# Engineering an antibody interface against beta-galactosidase

This site on beta-galactosidase poses a problem of mixed chemistry. Its largely helical surface places hydrophobic side chains among histidines and acidic residues, so an antibody must cover the nonpolar patches without stranding polar groups away from water or a bonding partner. The binder is an antibody Fv, edited step by step. All structures and effects on binding are computed estimates, untested by experiment.

Target sequence: MAKMSAKEMSLRAIELYYEGKHDELETILDALRERAPKTHRRTVEHLDSIIHDNAMLDVIGEIELW

Starting design: VH: QVQLQESGPGLVKPSETLSLTCTVSGGSMGSVLHSWGWIRQPPGKGLEWIGSISSYGYTYYNPSLKSRVTISVDTSKNQFSLKMNSMTAADTAVYYCARITLAPPTSRFQRPRLYFAYWGQGTLVTVSS VL: QSALTQPPSVSGAPGQRVAISCTGSSANIGAGYDVHWYQQLPRTAPKLLIYGNSKRASGVPDRFSGSQSGTSASLVITGLQPEDEADYFCQSYDSSLRAKVFGTGTKVTVL

Modelled complex:
Amino acid sequence: MAKMSAKEMSLRAIELYYEGKHDELETILDALRERAPKTHRRTVEHLDSIIHDNAMLDVIGEIELW
Amino acid sequence: QVQLQESGPGLVKPSETLSLTCTVSGGSMGSVLHSWGWIRQPPGKGLEWIGSISSYGYTYYNPSLKSRVTISVDTSKNQFSLKMNSMTAADTAVYYCARITLAPPTSRFQRPRLYFAYWGQGTLVTVSS
Amino acid sequence: QSALTQPPSVSGAPGQRVAISCTGSSANIGAGYDVHWYQQLPRTAPKLLIYGNSKRASGVPDRFSGSQSGTSASLVITGLQPEDEADYFCQSYDSSLRAKVFGTGTKVTVL
């Protein structure tokens, strides 16, 4: 967790979701919320889209542009 | 254990708006892995998903009802709510609130695994003159 | 037609095996969406029984089992008990309807 950028934390969150590591996902989202609230909100919006709208995996490519 | 309880009027006049609240106890509403849903069941009939709201306020509605449904969440009160406009006799049903839970995927290509983990006891809403 | 179809009723004597089908389509079960099962005892709320096609919820006896193949799913009750008399609903997601969908429901009667 130390030394990761907000962007790297967002990409790690998406990865943790697909790996099924829900405890680690919650931990990194909590850290992201404290460190970079706007990035946290965007990350959660993308996770909600993946979970509820069956969004394609383009989310990682979009975060790379942040 | 997480418990859910519906509250609101049991009688609504035709054309008026139904307003229900679900109070969540025994747990928080803050996880991205949970969402909060409304389901209804006409007497003696099957179940219909009305819609849901994520802990962060994003709403997902049954397209058959979307034009007249609003779901909202107030995490500081551990509550979420349903408003349904233009009620008719066909809307008479038991209304349930529920927590929707995401199960972890077993492969990276699996569709999201959402299920209604916990249900309220239900509240009968009758639409009658 | 309903997106998930179940037989209206099945019955069995105590100790017997009953099976409840949930017939879907390529838009729901066949598209890879899980099937979940709920038990509704008379005049009560539904209760989660099986999630993720085959995982039993906490406290559910192992005589309940679920499976999925192709566009259909099945709930099997072995060692049928009088307290199993209830309505049973399958549930999935339908991508054509863009909605969570419940099956038509099956009443299990214990003879």

Numbering is sequential along each chain and follows no antibody convention. Each variant is built from and compared with the current lead, initially the starting design.

Variant 1. Given heavy-chain P104N, the model expects essentially unaltered binding. Proline rests against target G20 and H22, whereas asparagine hydrogen-bonds to H22. The polar contact may simply offset the lost packing, and the edit is not kept.

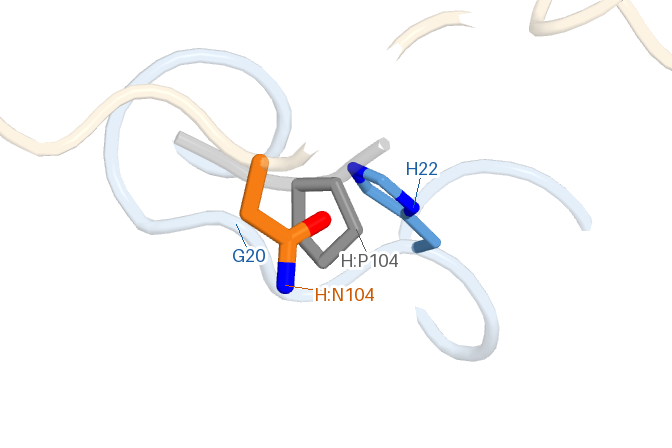
Heavy-chain P104N beside target G20 and H22, with the old side chain gray, the new one orange and target residues blue. The close-ups each come from a single predicted structure, whose polar contacts are dashed; the description keeps to bonds found in a majority of the models.

Variant 2. Against the target, heavy-chain S31E with R108T makes for a worse predicted binder. The original serine hydrogen-bonds to target E26, and the arginine grazes target Y18. The variant cannot be placed reliably, so repulsion between the new glutamate and target E26 is only a plausible cause. Both edits are dropped.

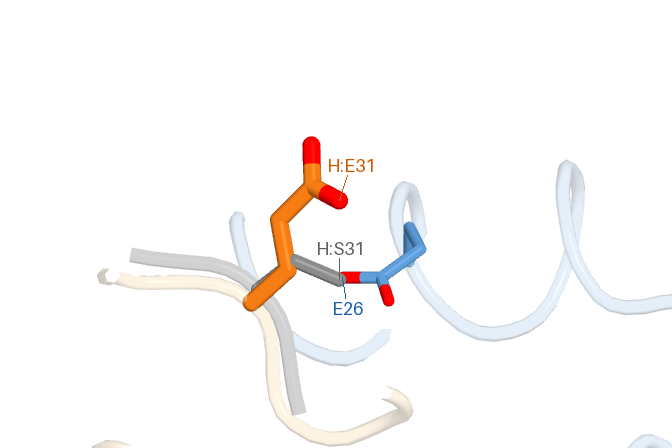
Heavy-chain S31E beside target E26.

Variant 3. When it comes to heavy-chain L102K, predicted binding gets worse. This CDR-H3 leucine lies against target Y17, H22 and I51, while the lysine variant has no dependable pose. A charge is probably costly to bury among these rings and hydrocarbon groups, and leucine stays.

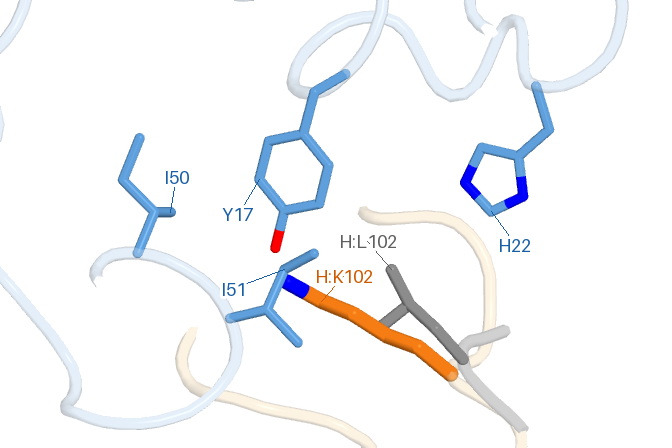
Heavy-chain L102K, laid onto the earlier pose, with target Y17, H22, I50 and I51.

Variant 4. If heavy-chain L33V and Y58T are introduced, the computed verdict is little change. Valine keeps leucine's contact with target H22 but not with E26. Threonine gives up tyrosine's packing and its hydrogen bond to target E45, bonding to D48 instead. The smaller pair appears tolerated but is not adopted.

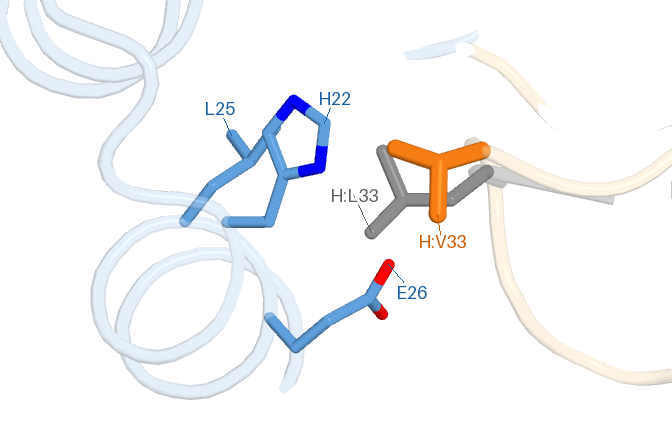
Heavy-chain L33V with target H22, L25 and E26.

Variant 5. Given heavy-chain L33N and L114Y, the model expects greatly diminished binding. In the current lead, the first leucine covers target H22 and E26, and the second covers I51 and H52. No trustworthy pose emerges for the variant. Lost hydrophobic contact or crowding by tyrosine could be responsible, and both leucines remain.

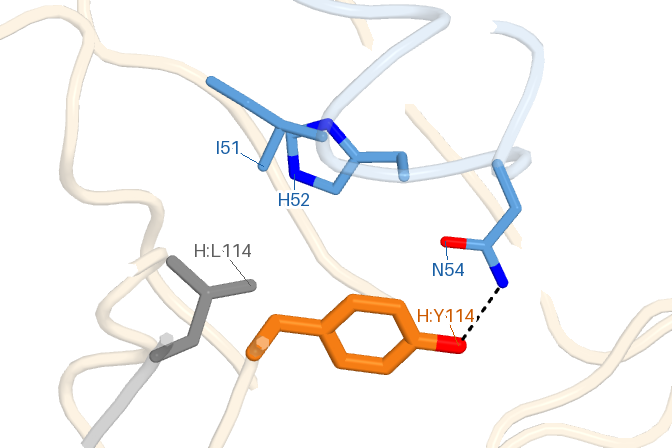
Heavy-chain L114Y with target I51, H52 and N54.

Variant 6. Heavy-chain V32M with Y60R makes for a practically unchanged binder in the model. Methionine keeps valine's contacts with target L29 and L47 and extends to V44 and D48. Arginine, like tyrosine, touches target H52, and it forms salt bridges with D48 and D53. The cost of desolvating charges and ordering flexible side chains may cancel these gains. Neither edit is kept.

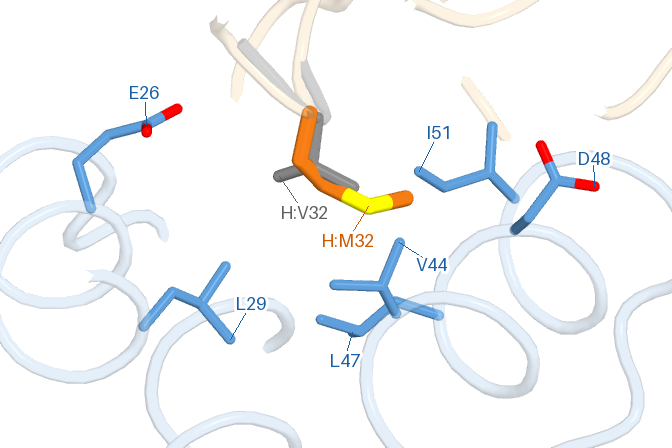
Heavy-chain V32M among target residues including L29, V44, L47 and D48.

Variant 7. With heavy-chain Y56T, predicted binding stays about where it was. The CDR-H2 tyrosine lies against target H40 and V44, while threonine retains V44 and hydrogen-bonds to D48. This looks like an even trade, and the current lead stands.

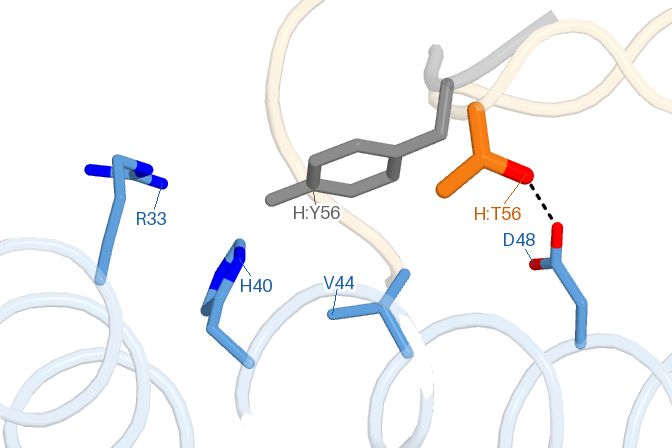
Heavy-chain Y56T with target R33, H40, V44 and D48.

Variant 8. If heavy-chain L102Y is introduced, the predicted verdict is improvement. Tyrosine loses leucine's contact with target I51 but keeps Y17 and H22, adding a hydrogen bond to H22. Heavy-chain S35 and the backbone of heavy-chain V32 also gain hydrogen bonds to target H52, so some benefit may come from a reseated interface. This variant becomes the current lead.

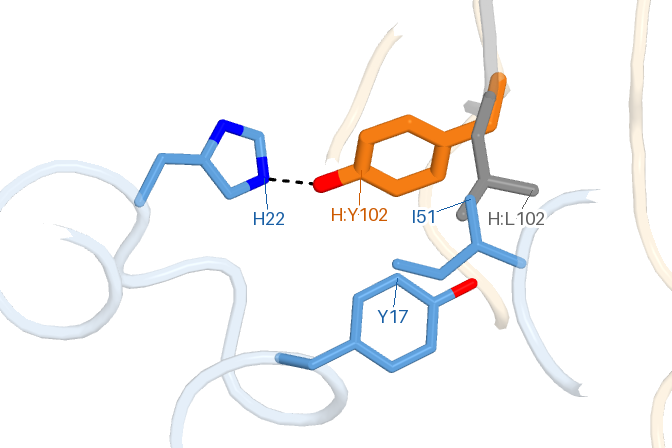
Heavy-chain L102Y with target Y17, H22 and I51, the old binder laid onto the new pose.

Variant 9. Given heavy-chain S54A and P105K, the model expects sharply diminished binding. The serine hydrogen-bonds to target D48 and touches H52, while the proline rests on target Y17 and Y18. Removing a hydroxyl and loosening CDR-H3 could each hurt, but the variant's pose is too uncertain to tell. The pair is rejected.

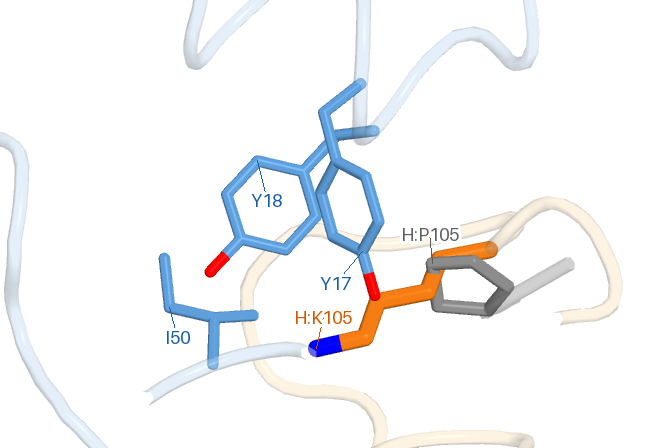
Heavy-chain P105K with target Y17, Y18 and I50.

Variant 10. Heavy-chain V32A with S35D makes for a worse predicted binder. The pose shifts, and alanine keeps neither valine's packing against target L29 nor its backbone bond to H52. Aspartate preserves serine's contacts with target H52 but sits close to D48, suggesting repulsion as well as lost packing. Both edits are discarded.

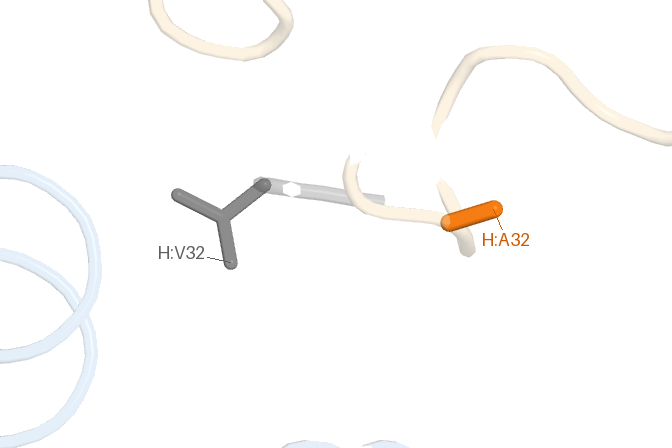
Heavy-chain V32A, the old binder laid onto the new pose, with no target residue near enough to draw.

Variant 11. When it comes to heavy-chain S35L and L114H, modeled binding gets worse. The new leucine touches target H52 but cannot supply serine's hydrogen bond. Histidine retains its predecessor's contacts with target I51 and H52 and bonds to the I51 backbone. That bond may not repay the lost one or the burial of a polar ring. The current lead stands.

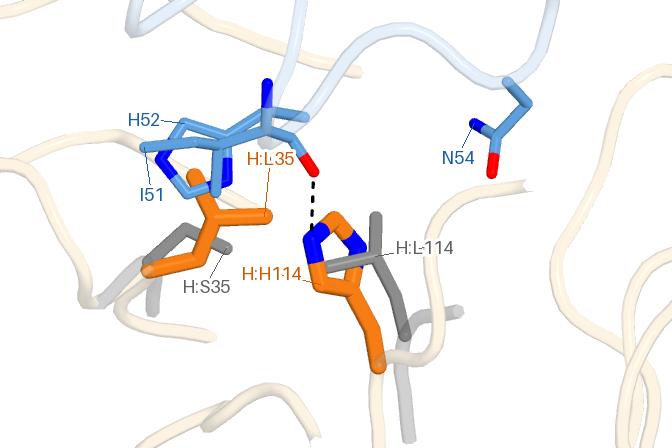
Heavy-chain L114H and S35L with target I51, H52 and N54.

Variant 12. If heavy-chain L33I and F109I are introduced, the computed verdict is no appreciable change. The first edit narrows contact from target Y17, H22 and L25 to H22 alone, and the second loses contact with target I60. The lost contacts seem dispensable or compensated, perhaps by a new backbone bond from heavy-chain V32 to target E26. Neither edit is retained.

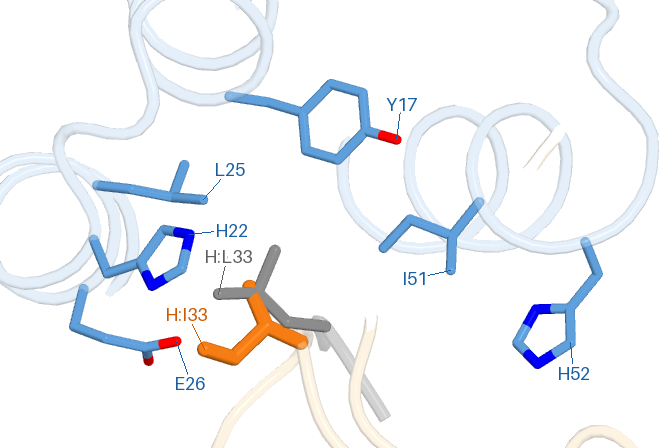
Heavy-chain L33I among target residues including Y17, H22, L25 and E26.

Variant 13. Given heavy-chain P105K alone, the model expects diminished binding. Lysine lies against target Y17 and Y18 as proline does, but heavy-chain V32, S35 and S54 lose interactions with target H52. The penalty may therefore arise away from the edit, and the current lead keeps proline.

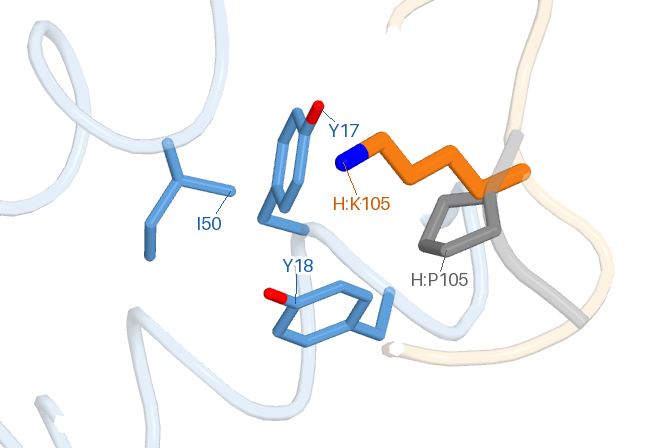
Heavy-chain P105K beside target Y17, Y18 and I50.

Variant 14. Against the target, heavy-chain Y102V with P105K makes for a far better predicted binder. Valine gives up tyrosine's contact with target Y17 and its bond to H22, packing instead against H22 and I51. Lysine keeps proline's contacts with target Y17 and Y18, while heavy-chain V32 gains V44 and D48 on the target. Only the valine distinguishes this design from variant 13, so it earns the credit in this background, perhaps because a compact side chain lets the loops settle differently. Both edits pass into the current lead.

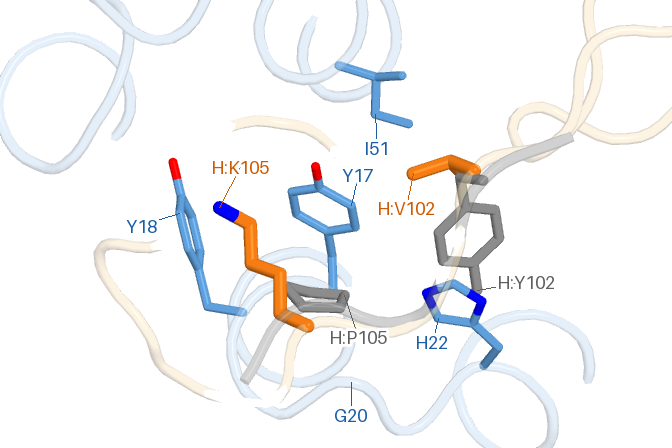
Heavy-chain P105K and Y102V with target Y17, Y18, G20, H22 and I51, the old binder laid onto the new pose.

Variant 15. With heavy-chain L33Y and K105F, predicted binding gets much worse. Tyrosine keeps leucine's contacts with target H22 and L25 but exchanges E26 for Y17. Phenylalanine, like lysine, meets target Y17 and Y18. Heavy-chain V32 loses target V44 and D48, hinting that the rings disturb the fit, although the contacts hardly explain so large a loss. Both edits are dropped.

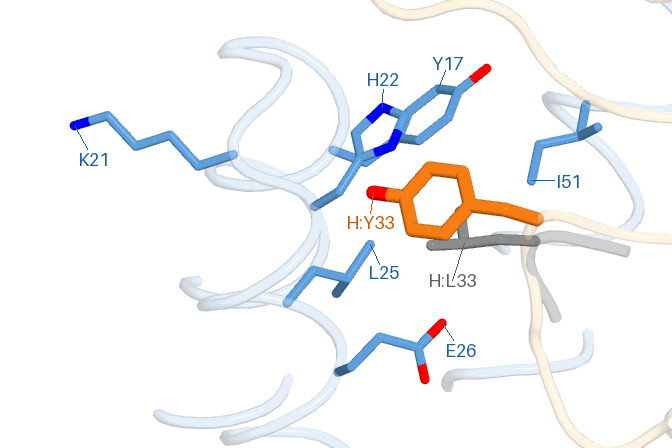
Heavy-chain L33Y among target residues including Y17, H22, L25 and E26.

Variant 16. If heavy-chain S54T and P112S are introduced, the predicted verdict is little change. Threonine preserves the bond to target D48 and adds packing there and at H52. The new serine keeps proline's contact with target I51 and bonds to Y17 and the backbone of I50 and I51. Desolvation, or the separation of light-chain Y93 from target N54, may offset these additions. The current lead stands.

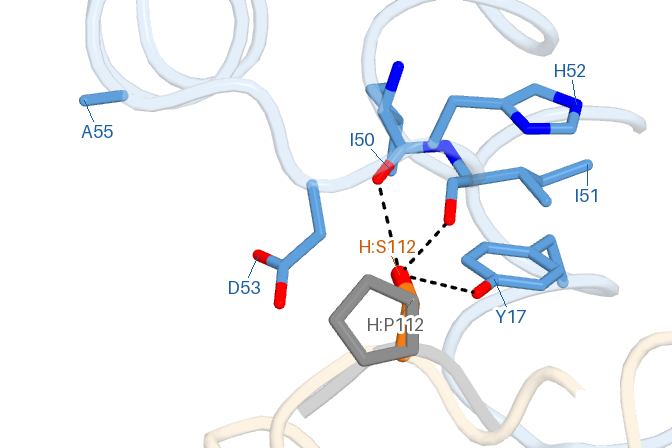
Heavy-chain P112S among target residues including Y17, I50, I51 and D53.

Variant 17. Given heavy-chain S54A and Y60S, the model expects improved binding. Alanine replaces a hydrogen bond to target D48 with packing against D48 and H52. The new serine loses tyrosine's bond to target D48 and only brushes H52. Smaller side chains may let CDR-H1 settle, since heavy-chain V32 gains target L29, I51 and a backbone bond to H52. Neither edit can be credited alone, and both are carried forward.

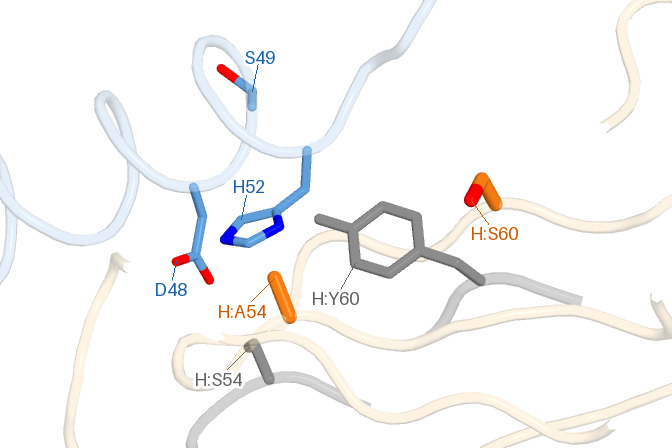
Heavy-chain S54A and Y60S with target D48, S49 and H52.

Variant 17 is the best design overall, differing from the start by heavy-chain S54A, Y60S, L102V and P105K. Its interface is modeled with confidence, and it is predicted to bind far better than the starting design.

Final design: VH: QVQLQESGPGLVKPSETLSLTCTVSGGSMGSVLHSWGWIRQPPGKGLEWIGSIASYGYTSYNPSLKSRVTISVDTSKNQFSLKMNSMTAADTAVYYCARITVAPKTSRFQRPRLYFAYWGQGTLVTVSS VL: QSALTQPPSVSGAPGQRVAISCTGSSANIGAGYDVHWYQQLPRTAPKLLIYGNSKRASGVPDRFSGSQSGTSASLVITGLQPEDEADYFCQSYDSSLRAKVFGTGTKVTVL

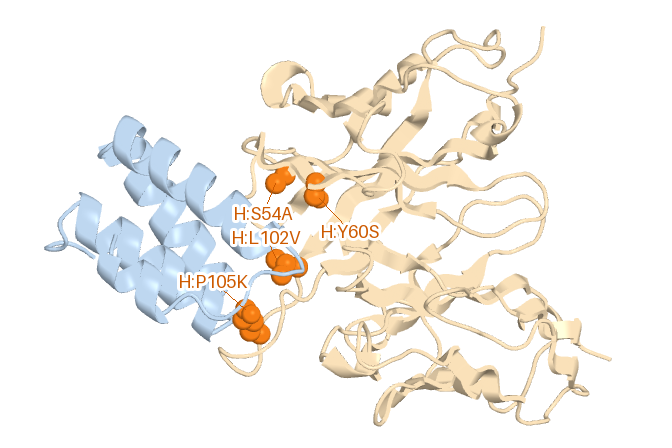
The final complex, with the target pale blue, the binder pale orange and side chains that differ from the start as orange spheres.

The predictions favor compact hydrophobic contacts from the heavy chain: V32 against target L29, V44, L47 and I51; L33 against target H22 and E26; V102 against target I51; and L114 against target H52. Heavy-chain position 102 appears to need an uncharged residue, with tyrosine beating leucine when 105 is proline, and valine beating tyrosine when it is lysine. Heavy-chain 54 and 60 do well when made small together. In the favored model, heavy-chain S31 and S35 hydrogen-bond to target E26 and H52 respectively, the CDR-H2 backbone bonds to target D48, and light-chain K100 bonds to target N54.

The predictions disfavor lysine at heavy-chain 102. Paired edits also caution, less certainly, against heavy-chain acids near target E26 or D48, and against replacing heavy-chain L33 or L114 with polar or aromatic residues. Extra hydrogen bonds and salt bridges do not reliably help. Combinations need judging as a whole, since heavy-chain S54A and P105K together sharply weaken predicted binding in one background, yet both belong to the most favored design.